Student: The target is 7,8-dihydroneopterin aldolase from Bacteroidales: MDCSNVFRICLSGLRFNSRIGVYEQERKVGNEYVVDVTVSYDAALFKEEDLSTSVSYADIYEEIKMEMHRERRLLESVALSISQRISGRWSFVDEIIVRIVKTAPPINGIVGDCGIEYFWKKS

The starting binder is a nanobody: QVQLQESGGGLVQPGGSLRLSCAASGDISNLFIMGWYRQSPGKQRELVATINRNGVPSHVYSVKGRFTISRENAKNAWYLQMNSLKPEDTGVYYCHADDYDAKESWGQGTQVTVSS

Computed backbone of the complex, before any changes:
């Protein structure tokens, strides 16, 4: 069993008002979303003198922001796109978790939040 | 400016296969995420599959296991292999590309019809 040390960069509780939803009114008005993203890579790749061997949380945030500001119908599409941007920018990343939650969903009878979680792992 | 050209659409029976191709030309140095969208009659355009600059594919659930996106760097092209086609897959398929600044380019679309 190989043991490896892993860096994980975590962005938690990111809030957006985004025009995402199946209903046209959702895309006109927007909903509040909470986004959590975890990006993992092998710590053995890190070289203290080489910035290209690490991942900045500010840069991850910019990739998330770009996708959250696009109008989409499905949260799954947003999560897949965020993952694609991250793995396309940092080739050494080997795991990505994207969680997107719609706060106070407009569904009769629901008290709480609804969302999706996308897990990607390099094969 | 990026120009995208699709090919490979057509009429096929249920259970059949088609392979769509997209060729990119113009200012292609900044292409980042390439993919395919589709639009069924009476519906909005929806994502089908993407492949990024590092060759990482992604497929929406409804086509996973049946469709495979791939790319050929030497030809600046990407492909959608569509197997086990269903009538629900009928629609206009558009190739799509984002550059690094999320500026989009679209093809003109190619019709895929799955009918007995």
């Amino acid at each position: 069993m190989d043991c490896s040390n892993v860096f994980r960069i975590c962005l938690s509780g990111l809030r957006f008002n985004s025009r995402i939803g199946v209903y046209e009114q959702e895309r006109k008005v927007g909903n509040e979303y909470v986004v959590d993203v975890t990006v993992s890579y092998d710590a053995a790749l890190f070289k203290e003198e080489d910035l290209s061997t690490s991942v900045s949380y500010a840069d991850i945030y910019e990739e998330i922001k770009m996708e959250m500001h696009r109008e989409r119908r499905l949260l799954e599409s947003v999560a897949l796109s965020i993952s694609q941007r991250i793995s396309g920018r940092w080739s050494f990343v080997d795991e990505i978790i994207v969680r997107i939650v719609k706060t106070a969903p407009p569904i009769n009878g629901i008290v709480g939040d609804c969302g999706i979680e996308y897990f990607w792992k390099k094969s | 400016q990026v120009q995208l050209q699709e090919s490979g659409g057509g009429l096929v029976q249920p259970g059949g296969s088609l392979r769509l191709s997209c060729a990119a030309s113009g200012d292609i140095s900044n292409l980042f995420i390439m993919g395919w969208y589709r639009q069924s009659p009476g519906k909005q355009r929806e994502l089908v599959a993407t492949i990024n600059r590092n060759g990482v594919p992604s497929h929406v659930y409804s086509v996973k296991g049946r469709f495979t996106i791939s790319r050929e760097n030497a030809k600046n092209a990407w492909y959608l292999q569509m197997n086990s086609l269903k009538p629900e897959d009928t629609g206009v398929y558009y190739c799509h590309a984002d550059d690094y600044d999320a500026k989009e380019s679209w093809g003109q679309g190619t019709q895929v019809t799955v009918s007995s």

Tutor: Every structure and binding outcome here is computed rather than measured.

Student: The first trial is N54→Y/E104→K. Binder N54 hydrogen-bonds to the backbone of target S87 and G88, and binder E104 forms a salt bridge with target R70. Does affinity stay intact?

Tutor: No, predicted affinity drops sharply, so the starting design stays. No reliable pose emerges. Tyrosine may disrupt the backbone bonds and lysine may repel R70, but their effects cannot be separated.

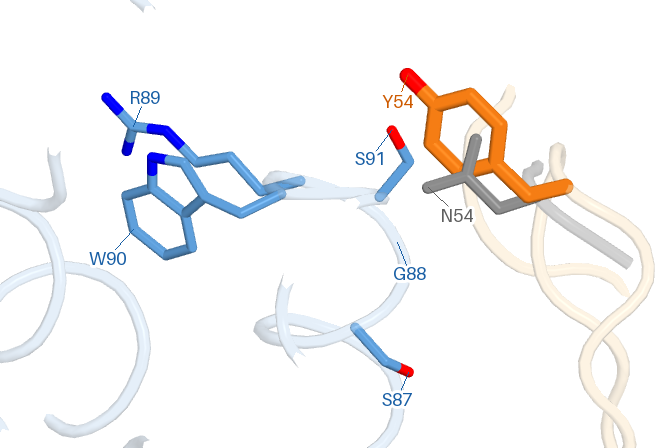
N54→Y overlaid on the earlier pose near target S87, G88 and S91, with the old side chain gray, the new one orange and target residues blue. In every panel, a dashed line is a polar contact in that particular model; the text goes by what most predictions agree on, which may be fewer bonds.

Student: Binder S58, in CDR2, rests against target Q84. Does S58→F reduce the hold?

Tutor: No, the predicted hold becomes firmer, and the mutation is kept. F58 lies against target L80, probably covering a hydrophobic spot on the helix. Elsewhere, binder Y100 gains a hydrogen bond to target E63, while binder T50 loses one to Q84.

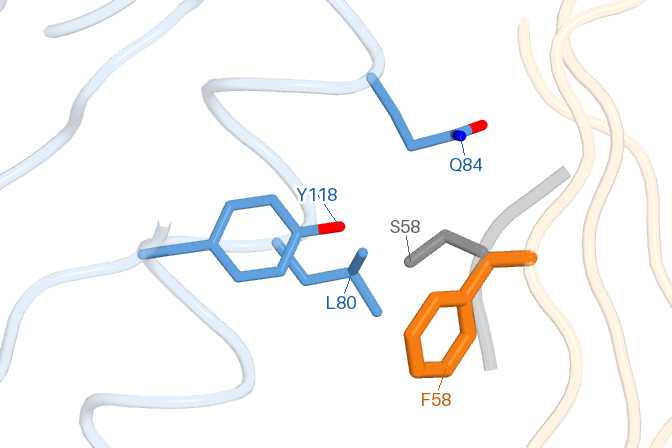
S58→F with target L80, Q84 and Y118.

Student: Binder N52, in CDR2, hydrogen-bonds to target S87 and the Q84 backbone, and touches G88. Would N52→T mature affinity?

Tutor: No, it greatly erodes predicted affinity. Threonine touches Q84 but makes neither bond, and binder V56 loses its backbone bond to Q84. The shorter, branched side chain probably cannot bridge the same partners.

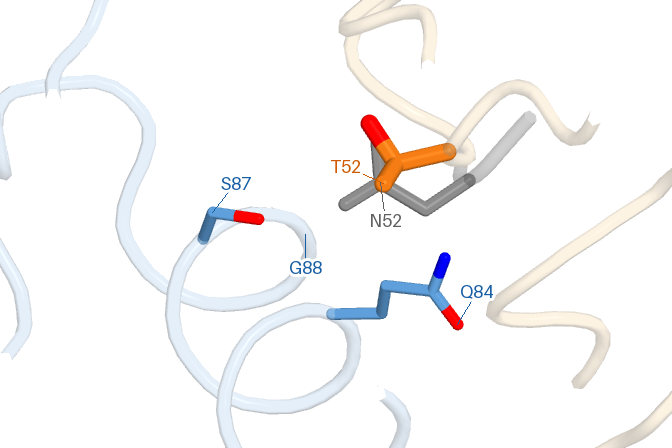
N52→T with target Q84, S87 and G88.

Student: Binder T50 grazes target Q84, and binder N54 bonds to the backbone of target S87 and G88. Is T50→I/N54→T worth synthesizing for tighter binding?

Tutor: Probably not, as predicted binding looks unchanged. I50 meets target L80 and Q84, while T54 keeps the S87 bond and loses the one to G88. A gain may offset a loss, and neither mutation is kept.

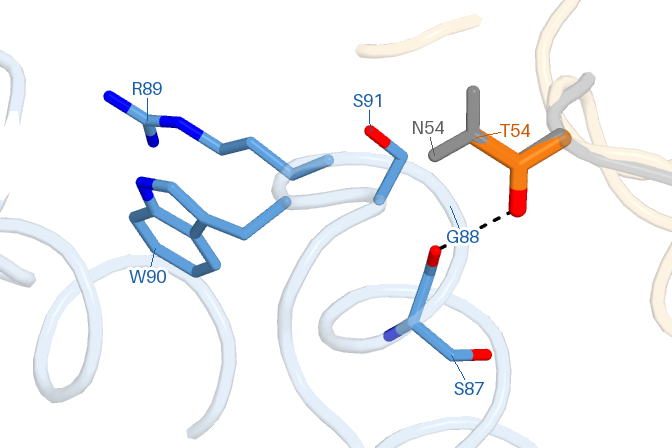
N54→T with target S87, G88 and S91.

Student: Binder F32, in CDR1, lies against target R85 and G88. How does F32→Y compare with the best design so far?

Tutor: It matches it closely in predicted affinity and is not kept. Tyrosine stays on R85 and hydrogen-bonds to target E63, perhaps only making up for the lost G88 contact.

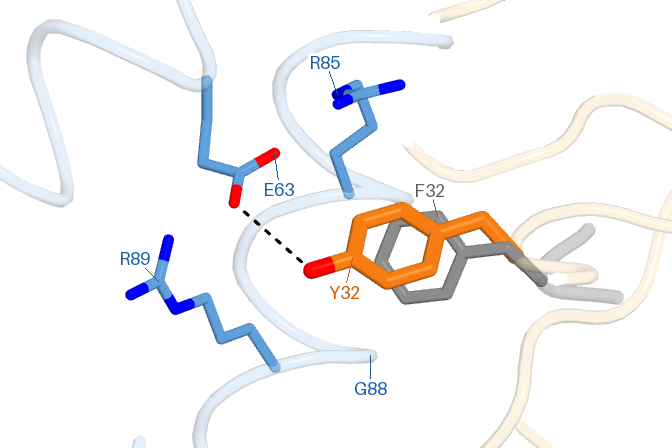
F32→Y with target E63, R85, G88 and R89.

Student: In CDR2, binder R53 hydrogen-bonds to the target's G88 backbone, and binder P57 brushes target Q84. Does R53→N/P57→N leave affinity intact?

Tutor: Predicted affinity actually increases, and both mutations carry forward. Neither asparagine makes much contact, so local interactions do not explain it. Elsewhere, binder Q44 and the D99 backbone gain hydrogen bonds to target R73 and R85 respectively, while binder Y100 loses its bond to target E63. The binder may settle differently, but neither mutation alone can be credited.

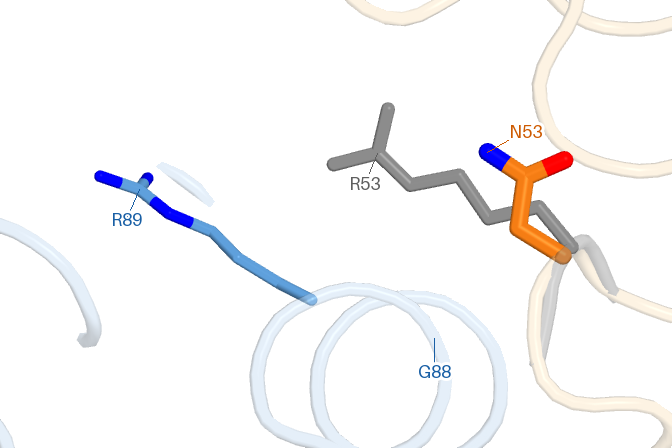
R53→N with target G88 and R89.

Student: Binder Y100, in CDR3, bonds through its backbone to target R85. Does Y100→W loosen the hold?

Tutor: No, the modelled hold is about the same, so tyrosine stays. Tryptophan keeps that bond and leans on target R85, G88 and R89, but binder F32 and I33 lose contacts there. It seems to trade one set of contacts for another.

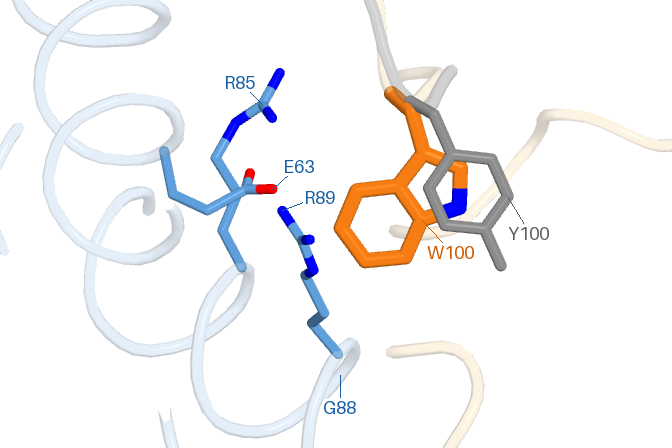
Y100→W with target E63, R85, G88 and R89.

Student: Binder A102, in CDR3, only skims target M66, R70 and R85. Would A102→G count as affinity-maturing?

Tutor: No, predicted affinity stays flat, and glycine is not adopted. Its backbone bonds to R70, and binder D98 gains a salt bridge to R85, but binder E104 loses its bridge to R70. These shifts may cancel.

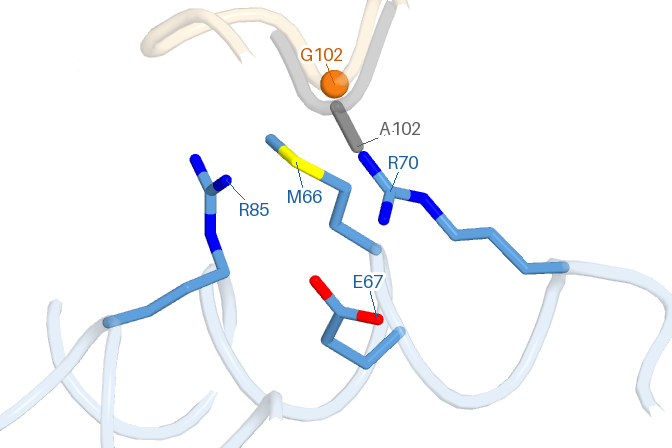
A102→G with target M66, E67, R70 and R85.

Student: Binder N52 still links target Q84 and S87. Is N52→E worth making for tighter binding?

Tutor: No, it is predicted to bind far worse. There is no trustworthy pose to inspect, but glutamate is longer, charged and unable to donate a hydrogen bond, which probably suits this spot poorly.

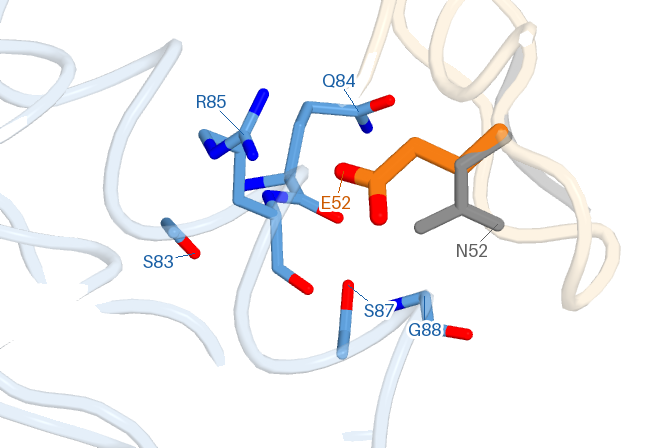
N52→E overlaid on the earlier pose, with target Q84, S87 and G88.

Student: Binder D98, in CDR3, forms a salt bridge with target R70 but sits near the like-charged target E67. How does D98→Y compare with the best design so far?

Tutor: It falls short in predicted affinity. Tyrosine touches and hydrogen-bonds to both residues, but the salt bridge goes, as does binder D99's backbone bond to target R85. The charge pair seems worth more than relief from the repulsion.

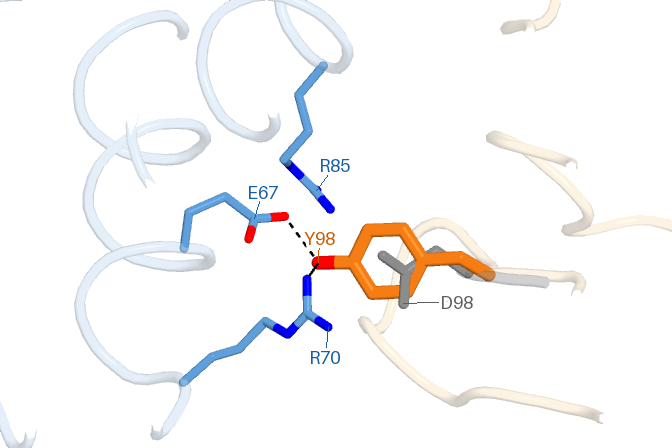
D98→Y with target E67, R70 and R85.

Student: Binder D101, in CDR3, hardly reaches target M66 and R85. Does D101→W preserve affinity?

Tutor: Yes, predicted affinity is intact, though with no gain to keep. Tryptophan makes just as little contact, suggesting that this side chain points away from the interface.

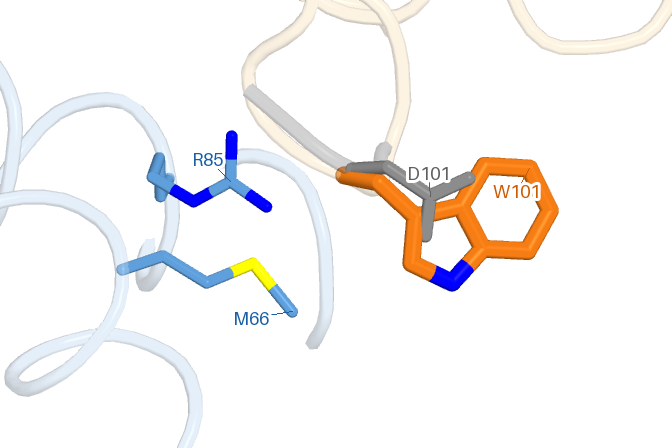
D101→W with target M66 and R85.

Student: In CDR1, binder F32 covers target R85, G88 and R89, and binder I33 meets target Q84 and R85. Does F32→Y/I33→P weaken the hold?

Tutor: Yes, the predicted hold is greatly reduced. Y32 keeps the ring's contacts, but P33 loses R85. Proline may distort the loop, although it is not tested alone and tyrosine could contribute.

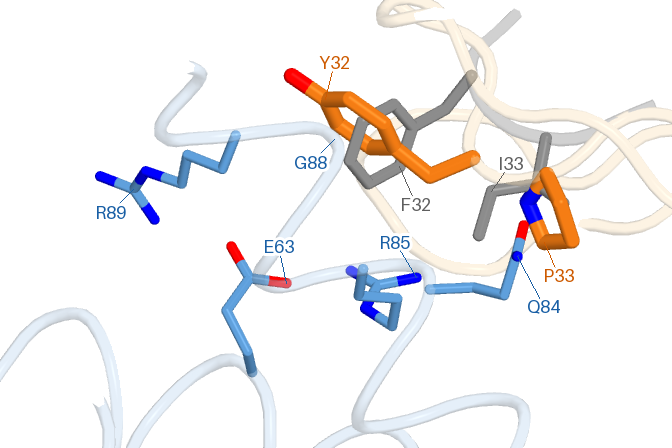
F32→Y/I33→P with target Q84, R85, G88 and R89.

Student: Binder A102 still makes only glancing contact with target M66, R70 and R85. Would A102→R mature affinity?

Tutor: Yes, predicted affinity improves, and this becomes the best design so far. Arginine lies against those residues and forms salt bridges with target E63 and E67, while binder D98 gains one with R85. Reaching the helix's acidic patch apparently outweighs the nearby positive charges of R70 and R85.

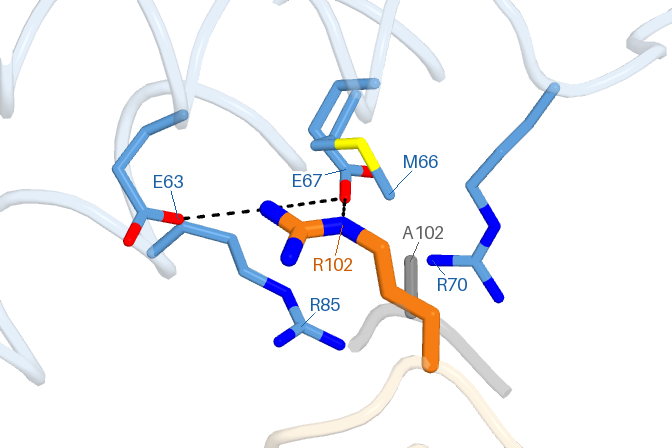
A102→R with target E63, M66, E67, R70 and R85.

Student: Binder N52 bonds to target Q84 and S87, and binder Y100's backbone to target R85. Is N52→H/Y100→D worth synthesizing?

Tutor: No, it is expected to bind far worse. Histidine keeps the Q84 backbone bond but loses S87, D100 scarcely reaches R85, and binder V56 loses its bond to Q84. Either mutation could be responsible.

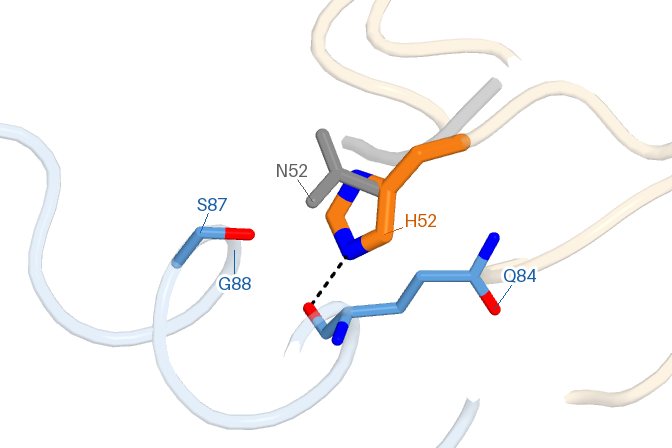
N52→H with target Q84, S87 and G88.

Student: Binder N53 just brushes target G88. How does N53→V compare with the best design so far?

Tutor: The two are closely matched in predicted affinity, so asparagine stays. Valine sits against G88, but that small contact appears to add little.

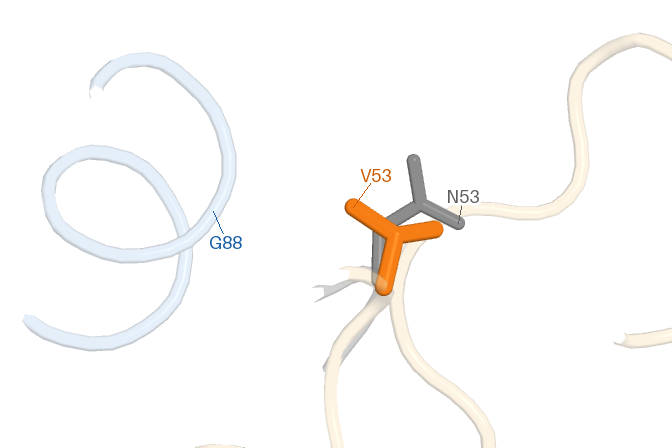
N53→V with target G88.

Student: Binder F32 rests on target R85, G88 and R89. Does F32→Y leave affinity intact in this design?

Tutor: No, this time predicted affinity drops. The ring touches target Q84 and R85 but leaves G88 and R89, without the earlier bond to E63. Binder D98 also loses its bridge to R85. The mutation's effect seems to depend on the surrounding residues.

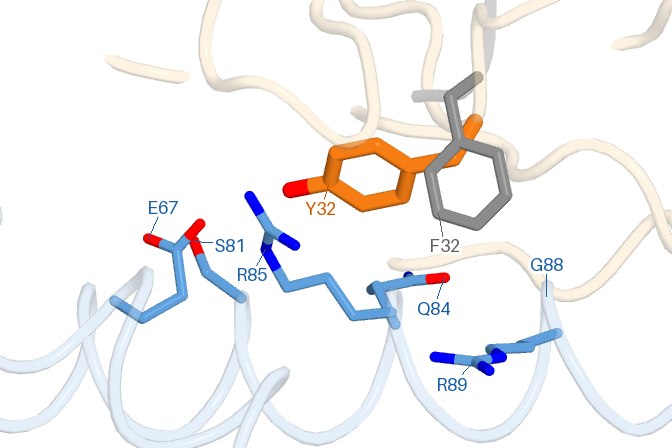
F32→Y with target Q84, R85, G88 and R89.

Student: With binder F32 on that same patch and binder N52 bonded to target Q84 and S87, does F32→W/N52→S reduce the hold?

Tutor: Yes, the predicted hold is much weaker. Tryptophan keeps the ring's contacts, but serine makes neither bond, and binder N54 loses its bond to target G88. That points toward position 52, though the pair does not isolate it.

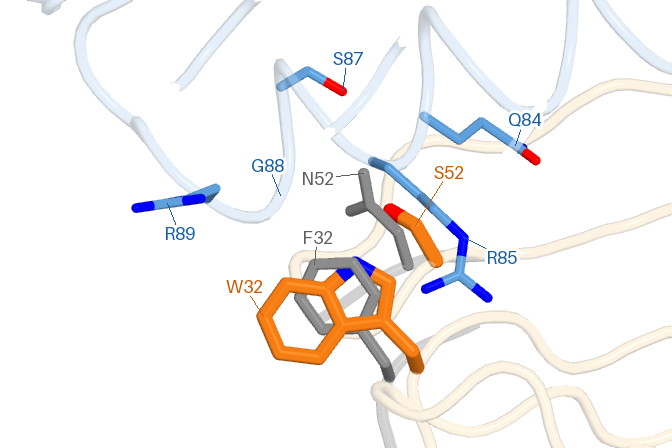
F32→W/N52→S with target Q84, R85, S87, G88 and R89.

Student: Which design is best overall?

Tutor: The one carrying R53→N/P57→N/S58→F/A102→R, which has a confidently modelled interface and is predicted to bind far better than the start: QVQLQESGGGLVQPGGSLRLSCAASGDISNLFIMGWYRQSPGKQRELVATINNNGVNFHVYSVKGRFTISRENAKNAWYLQMNSLKPEDTGVYYCHADDYDRKESWGQGTQVTVSS

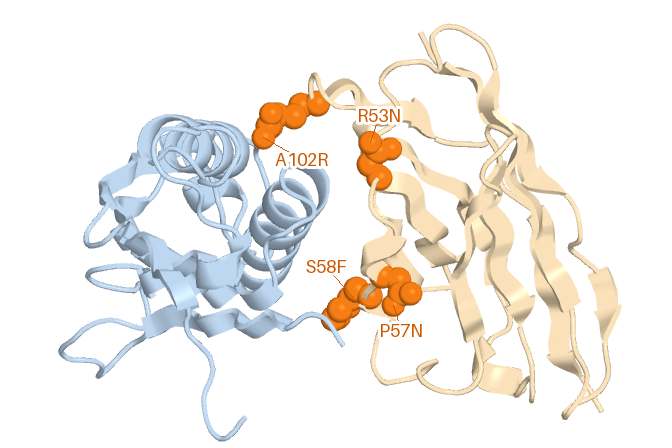
The whole final complex, with the target pale blue, the binder pale orange and side chains that differ from the start as orange spheres.

Student: What does this target want from a binder?

Tutor: The predictions favor compact hydrogen-bonding side chains in CDR2, with N52 and N54 facing target Q84, S87 and G88. Around them they favor hydrophobic groups: binder F32 and I33 against target R85 and its neighbors, V56 against target W120, and F58 against target L80. In CDR3 they favor complementary charges, with R102 reaching target E63 and E67, and D98 and E104 pairing with target R70, while the backbone at binder 99 and 100 bonds to target R85.

They argue against replacing binder N52, since every variant lacking it fares far worse, and against trading D98's charge for tyrosine. Tyrosine at binder 32 is neutral at best, while proline at 33, tyrosine at 54 and lysine at 104 are suspect only from paired mutations. Extra bulk at binder 100 or 101 brings no predicted benefit.